# Designing a minibinder for a Myxococcota cupin

The target is a Cupin 2 conserved barrel domain-containing protein from Myxococcota.

Target sequence: MQLLDGGGAKLIPVDAEFWAKIGEREELHAGRMMGLFHMDESPDHREVHPRGDEVLILLSGSIDVVLEDERGERVIELRGQGTCIVPRGVWHRQIVRAPSVMIFITPGDGTQHRGC

Starting binder sequence: MKFKIKVKLIRKDGKDKIEVILTFEKSSDRKRLAKELYNKFPDLFNSKQKFLTQEKLSDNKLAIYILYPQTMLQFFQVYEIMKFIKRLQ

The two are predicted to dock like this:
């Protein structure tokens, strides 16, 4: 689901044709993208979203959200169910401690990544 | 370049993947696309997870394998890969 700056929303169904056609879609980075993901492996990249805050919602499982703070790293532990806000401009990564289901609400424009 | 795209979800090496099979009219275009794809996304090819890989299936066929996205960043990376491929068509 894509949440638009004008207060509208666009449903993006993930069906059999979705992945074949995703390259033809325009502006998926615009506004905020909301998606549900199954996580069973820690990503090997850190990421940053310069255009706004990211909301992470754990529905089940166990995730550590590692934020790069002025003084080093800060860890937010999400266990079972929980919510976390990753502030705009903050480099972060997730560590998967158990198979998890998480909702991301992400301002995609200008997103950057780097290796851990 | 002239090629056809077929996409399906598979399980390979114990992981869920998006399989993108490109069928080219010219084998030189297969070689060129493989090179351009690597030059555009070297970090994804060289990641420890091997998020992006590719394989020559035949002179005129290239398989591209992308890990099924588990994060929003990985979802956007699939989008950028597929957008790049489409632009070369």
């Amino acid at each position: 689901m894509q949440l638009l700056d004008g207060g509208g929303a666009k449903l993006i169904p993930v069906d059999a044709e979705f992945w074949a056609k995703i390259g033809e879609r325009e502006e998926l980075h615009a506004g905020r993208m909301m998606g549900l993901f199954h996580m069973d492996e820690s990503p090997d990249h850190r990421e940053v979203h310069p255009r706004g805050d990211e909301v992470l919602i754990l529905l089940s499982g166990s995730i550590d959200v590692v934020l790069e703070d002025e003084r080093g790293e800060r860890v937010i532990e999400l266990r079972g169910q929980g919510t976390c806000i990753v502030p705009r401009g903050v480099w972060h990564r997730q560590i998967v401690r158990a198979p998890s289901v998480m909702i991301f609400i992400t301002p995609g424009d200008g997103t950057q990544h780097r290796g851990c | 370049m002239k090629f056809k795209i077929k996409v399906k979800l598979i399980r390979k090496d114990g992981k869920d993947k998006i399989e993108v099979i490109l069928t080219f009219e010219k084998s030189s275009d297969r070689k060129r696309l493989a090179k351009e794809l690597y030059n555009k996304f070297p970090d994804l090819f060289n990641s420890k997870q091997k998020f992006l890989t590719q394989e020559k299936l035949s002179d005129n066929k290239l398989a591209i394998y992308i890990l099924y996205p588990q994060t929003m960043l990985q979802f956007f990376q699939v989008y950028e890969i597929m957008k790049f491929i489409k632009r070369l068509q």

All structures and binding outcomes here are computed predictions, not measurements.

## 1. M82F+K86S

This mutant is predicted to destabilize the complex severely. In the template (initially the starting binder), M82 on helix 3 rests against target I22, and K86 forms a salt bridge with target E24. Serine cannot supply that charge, and F82 turns up beside target L59 and S60, suggesting that the binder has shifted.

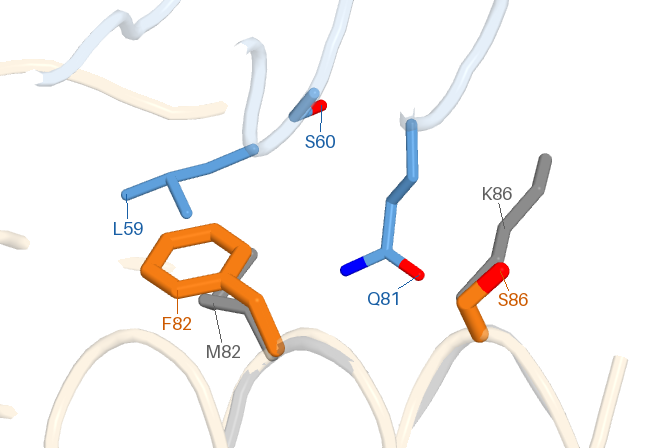
M82F+K86S near target L59, S60 and Q81, with the old binder laid onto the new pose, old side chains gray, new ones orange and target residues blue. Dashes in these pictures mark polar contacts in a single prediction; the text goes by what most predictions agree on, which may be fewer bonds.

## 2. L44V+Y68M

Predicted binding diminishes. On helix 2, L44 only grazes target H113, and valine makes no lasting contact. Loop residue 68 still meets target W19, though flexible methionine may suit the flat indole less well than a tyrosine ring does.

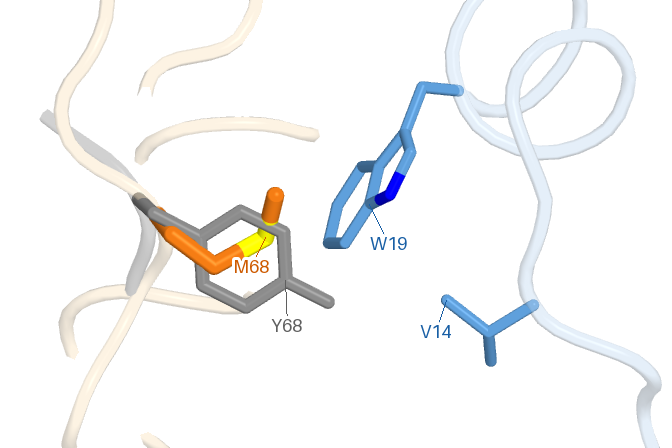
Y68M with target V14 and W19.

## 3. P69V+F75H

The model finds this mutant far less likely to bind and cannot place it reliably. Template P69 lies against target W19, while F75 on helix 3 nestles among target F18, W19, I22, L28 and F37. Polar histidine probably fits that oily patch poorly, and valine also gives up proline's rigidity.

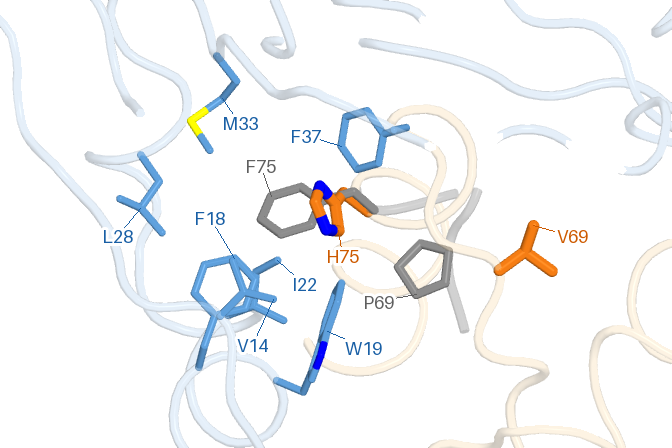
P69V+F75H with target F18, W19, I22, L28 and F37.

## 4. Y68F+F76N

Predicted binding falls steeply, and no dependable binding mode emerges. Y68F keeps the ring that meets target W19, whereas F76N removes the one covering target H29, M33 and G108. The latter is the likelier culprit, though the edits are not tested apart.

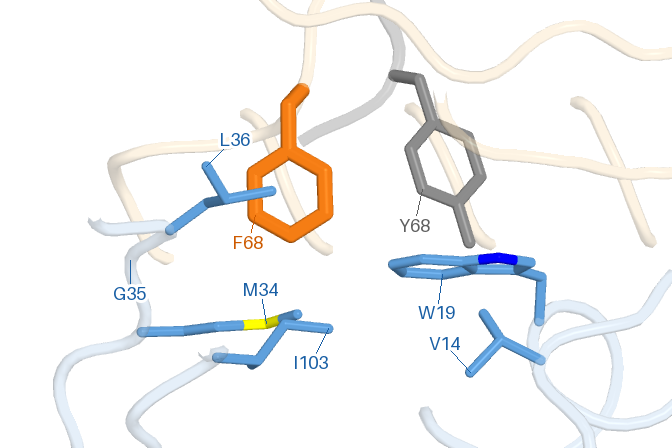
Y68F with target V14, W19 and neighbors.

## 5. S47G+P69A

A large destabilization of the complex is predicted. Residue 47 loses its light touch on target D44 and H45, and residue 69 trades target W19 for F37. Binder K48 and Q49 lose hydrogen bonds to target D44 and S42, respectively, perhaps because both edits loosen loops.

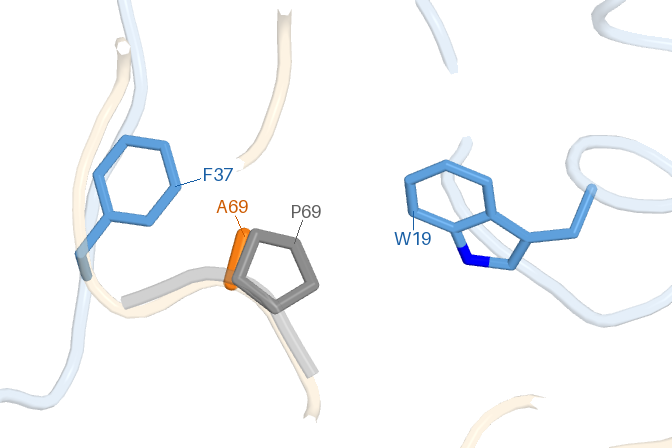
P69A with target W19 and F37.

## 6. M72F+K83R

These helix 3 edits are predicted to diminish binding sharply. F72 retains methionine's contacts with target M33, M34, F37, F104 and T106 and adds G35, while R83 settles against target G23. Binder D43 loses its hydrogen bond to target H113, but the contacts hardly explain so large a drop.

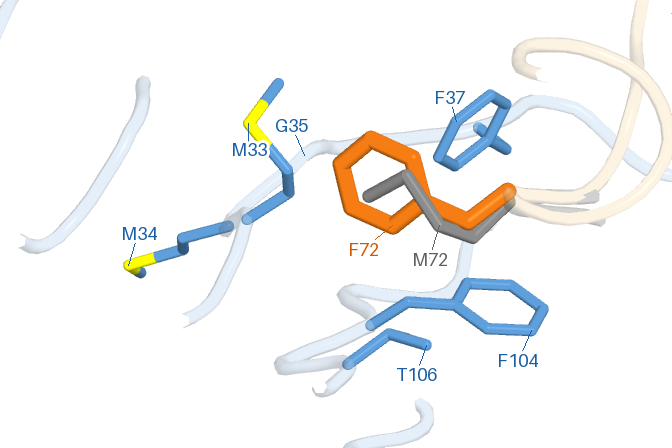
M72F with target M33, M34, G35, F37, F104 and T106.

## 7. D43T+F75L

By the model, binding becomes much less likely. T43 on helix 2 drops aspartate's hydrogen bond to target H113. L75 meets target W19 and M33 but gives up F18, I22, L28 and F37, suggesting that hydrophobicity without the broad ring is insufficient here.

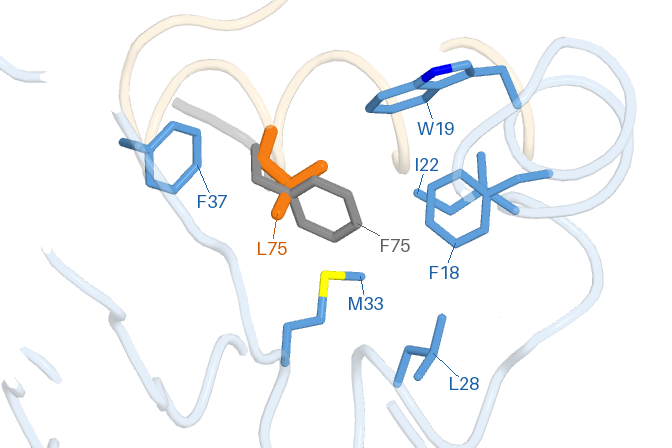
F75L with target F18, W19, I22, L28, M33 and F37.

## 8. M72E+Y79Q

The pair is predicted to destabilize the complex. E72 hydrogen-bonds to target T106 but loses M34, F37 and F104, and its charge sits near target E47 and E54, probably causing repulsion. Q79 on helix 3 keeps tyrosine's hydrogen bond to the target R25 backbone and adds others to I22 and H29, but leaves L28.

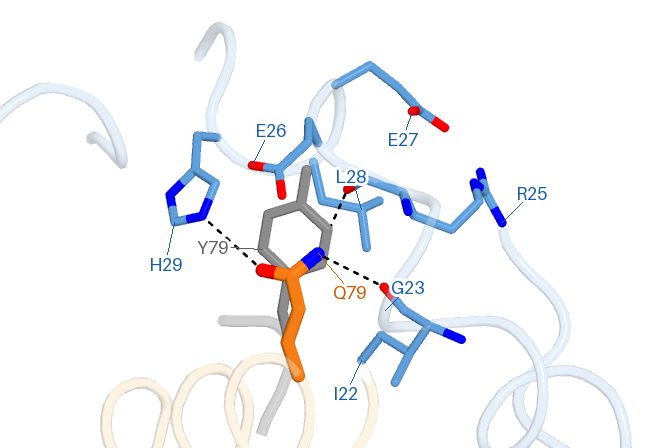
Y79Q with target I22, R25, E27, L28 and H29.

## 9. P69V+M72Y

This mutant is less likely to bind, according to the model. V69 merely brushes target W19, and Y72 exchanges target M34 and F37 for H49 and G108. Methionine may mold to this strand surface better than a rigid ring, although position 72 never changes alone.

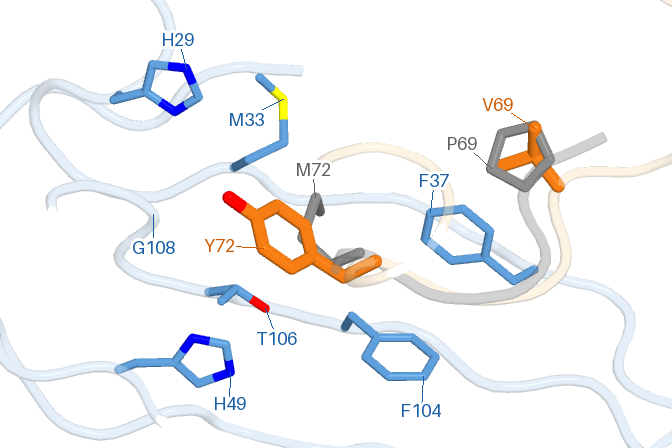
P69V+M72Y with target M33, F37, H49, F104, T106 and G108.

## 10. Y68W+K83L

The edits are predicted to diminish binding. L83 reaches target I22, where lysine only skimmed G23. W68, however, moves from target W19 to V14, and binder V7 and P69 also leave W19, so the bulkier ring may disturb the cluster around it.

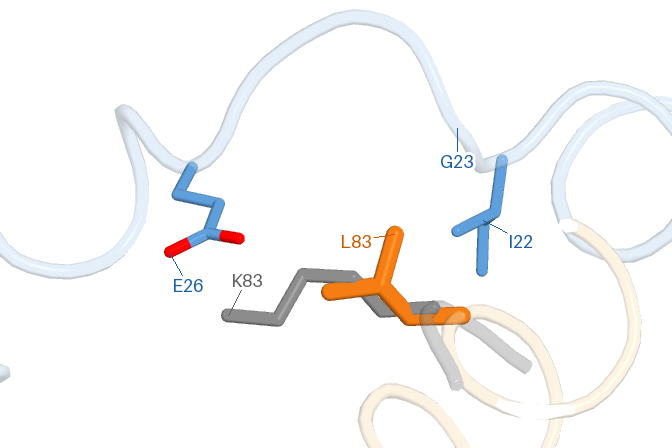
K83L with target I22, G23 and E26.

## 11. Q49N+Q70M

Binding is far less likely in the model, which yields no trustworthy placement. Both template glutamines sit in loops and grip an acidic target loop: Q49 hydrogen-bonds to S42 and D44, and Q70 to D40 and the E41 backbone. Asparagine may fall short, and methionine lacks the amide altogether.

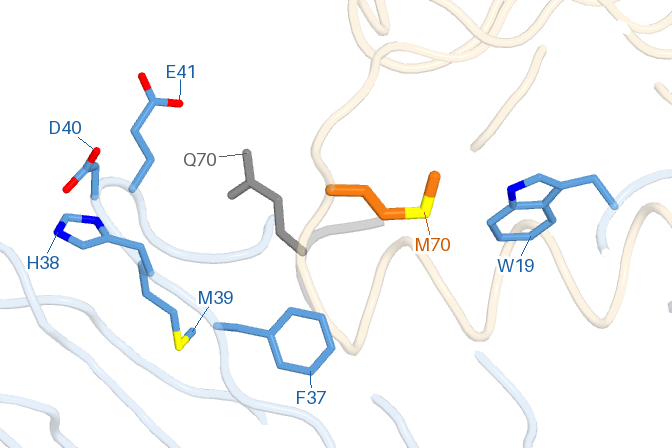
Q70M with target H38, M39, D40 and E41.

## 12. Q77N+E80I

These helix 3 edits are predicted to boost binding, and the mutant becomes the template. N77 grazes target H113 as glutamine did, and I80 touches target H29 more lightly than glutamate did. The contacts do not explain the gain, though shedding a negative charge might help against an acidic surface.

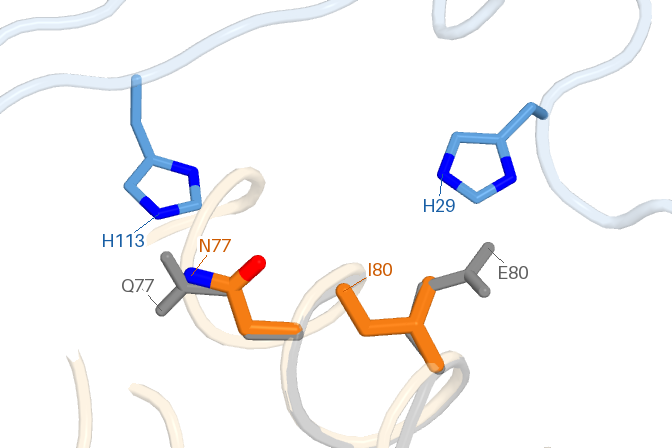
Q77N+E80I with target H29 and H113.

## 13. Q49N+Q70P

Against the new template, the complex is predicted to be greatly destabilized, with no reliable arrangement found. Proline cannot reproduce Q70's hydrogen bonds to target D40 and E41, and it constrains the backbone. Because Q49N is present again, the damage cannot be pinned on position 70.

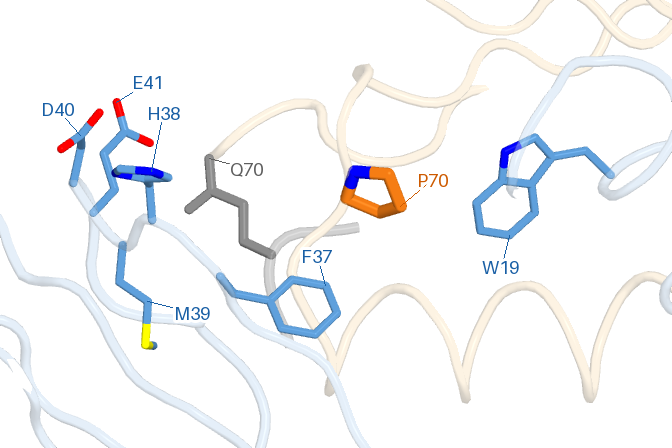
Q70P with target H38, M39, D40 and E41.

## 14. Q49Y+K83A

Predicted binding diminishes greatly. Y49 keeps target E41 and the hydrogen bond to the S42 backbone but lets go of P43 and D44, which may matter more than A83 settling onto target G23. Binder Y79 also loses its hydrogen bonds to the target R25 and E27 backbone.

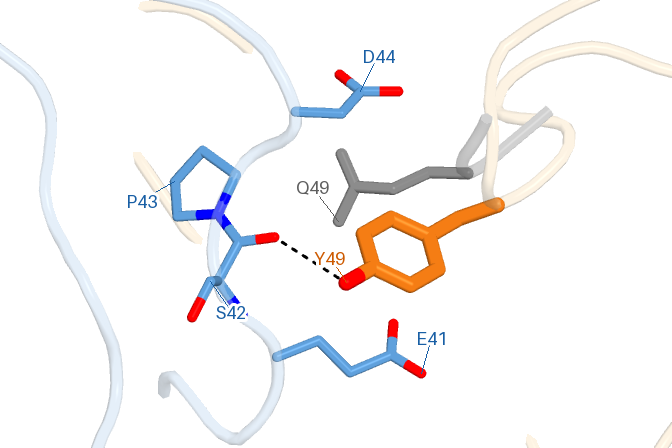
Q49Y with target E41, S42, P43 and D44.

## 15. Y79L+K86T

The model rates this mutant much less likely to bind and cannot settle on its position. Leucine cannot make Y79's hydrogen bonds to target R25 and E27, and threonine cannot replace K86's salt bridge with target E24. Together they probably unfasten this end of helix 3.

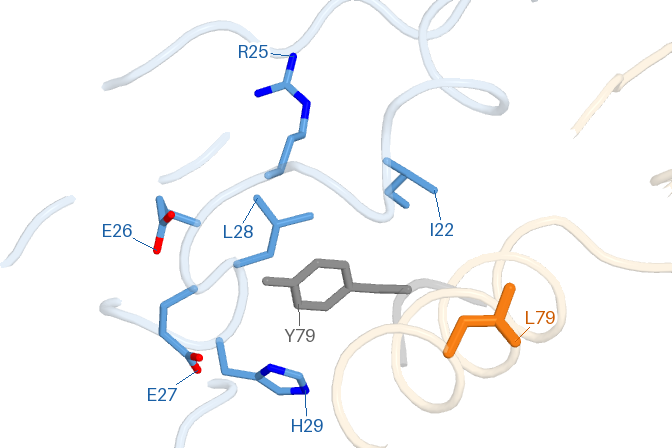
Y79L with target I22 and R25 through H29, the mutant laid onto the template's pose.

## 16. Q49W+F76Y

A severe destabilization is predicted for this complex. Y76 keeps phenylalanine's contacts and adds a hydrogen bond to the target L28 backbone. W49 still bonds to target S42, but loses E41, P43 and the hydrogen bonds to D44, making it the likelier cause.

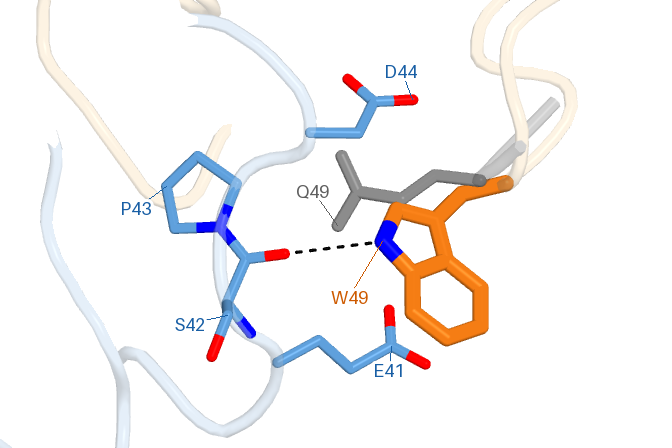
Q49W with target E41, S42, P43 and D44.

## 17. Q49R+F76Y

Here the edits are predicted to diminish binding drastically. R49 gains a salt bridge with target E41 but loses glutamine's hydrogen bonds to the S42 and D44 backbone, and Y76 now makes no consistent target contact. Complementary charge at 49 does not appear sufficient.

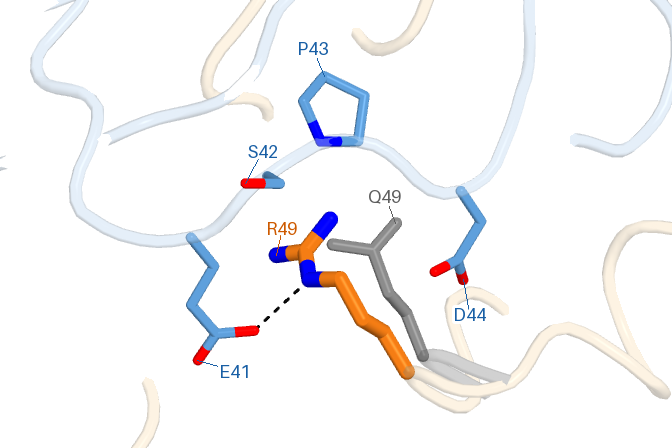
Q49R with target E41, S42, P43 and D44.

## 18. F76W+Y79K

This mutant is predicted to stabilize the complex and becomes the template. W76 keeps target H29, M33 and G108 and extends to L28, which residue 79 vacates. K79 trades tyrosine's bonds to the target backbone for a salt bridge with E26 and a hydrogen bond to H29, while staying against I22. The edits plausibly complement each other, but neither can be credited alone.

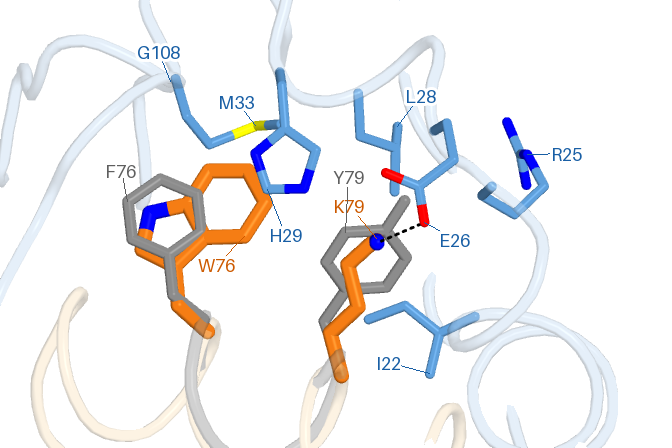
F76W+Y79K with target I22, E26, L28, H29, M33 and G108.

## What this target wants from a binder

The best design carries F76W+Q77N+Y79K+E80I. The model is confident of its interface and finds it far more likely to bind than the starting design.

Final sequence: MKFKIKVKLIRKDGKDKIEVILTFEKSSDRKRLAKELYNKFPDLFNSKQKFLTQEKLSDNKLAIYILYPQTMLQFWNVKIIMKFIKRLQ

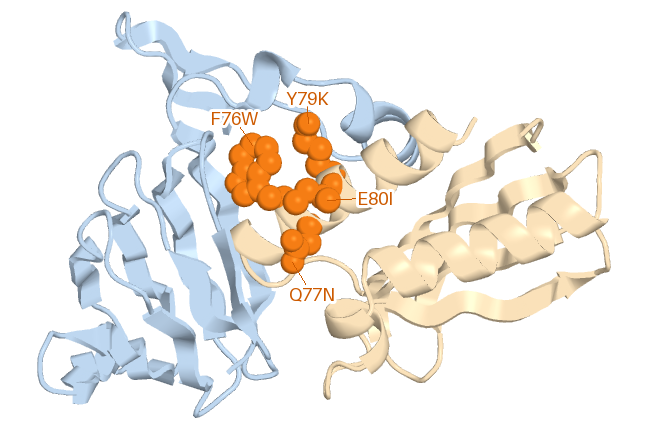
The final complex, with the target pale blue, the binder pale orange and changed side chains as orange spheres.

Since edits come in pairs, preferences at single positions are inferences. The predictions favor a hydrophobic center on binder helix 3: flexible M72 against the target strands around F37 and F104, aromatic F75 among target F18, W19 and I22, and a large ring, W76, over target L28, H29 and M33. Binder Y68 and P69 flank target W19.

Around that center, the model favors polar anchors. Binder Q49 and Q70 hydrogen-bond to the target's D40–D44 loop, and binder D43 to target H45 and H113. Binder K79 and K83 pair with target E26, and K86 with E24. Binder N77 and I80 are favored together, with no clear contact to explain why.

The predictions argue against replacing either loop glutamine or P69, putting an acid or a ring at 72, shrinking the aromatics at 75 and 76, and stripping polar groups from 79 and 86.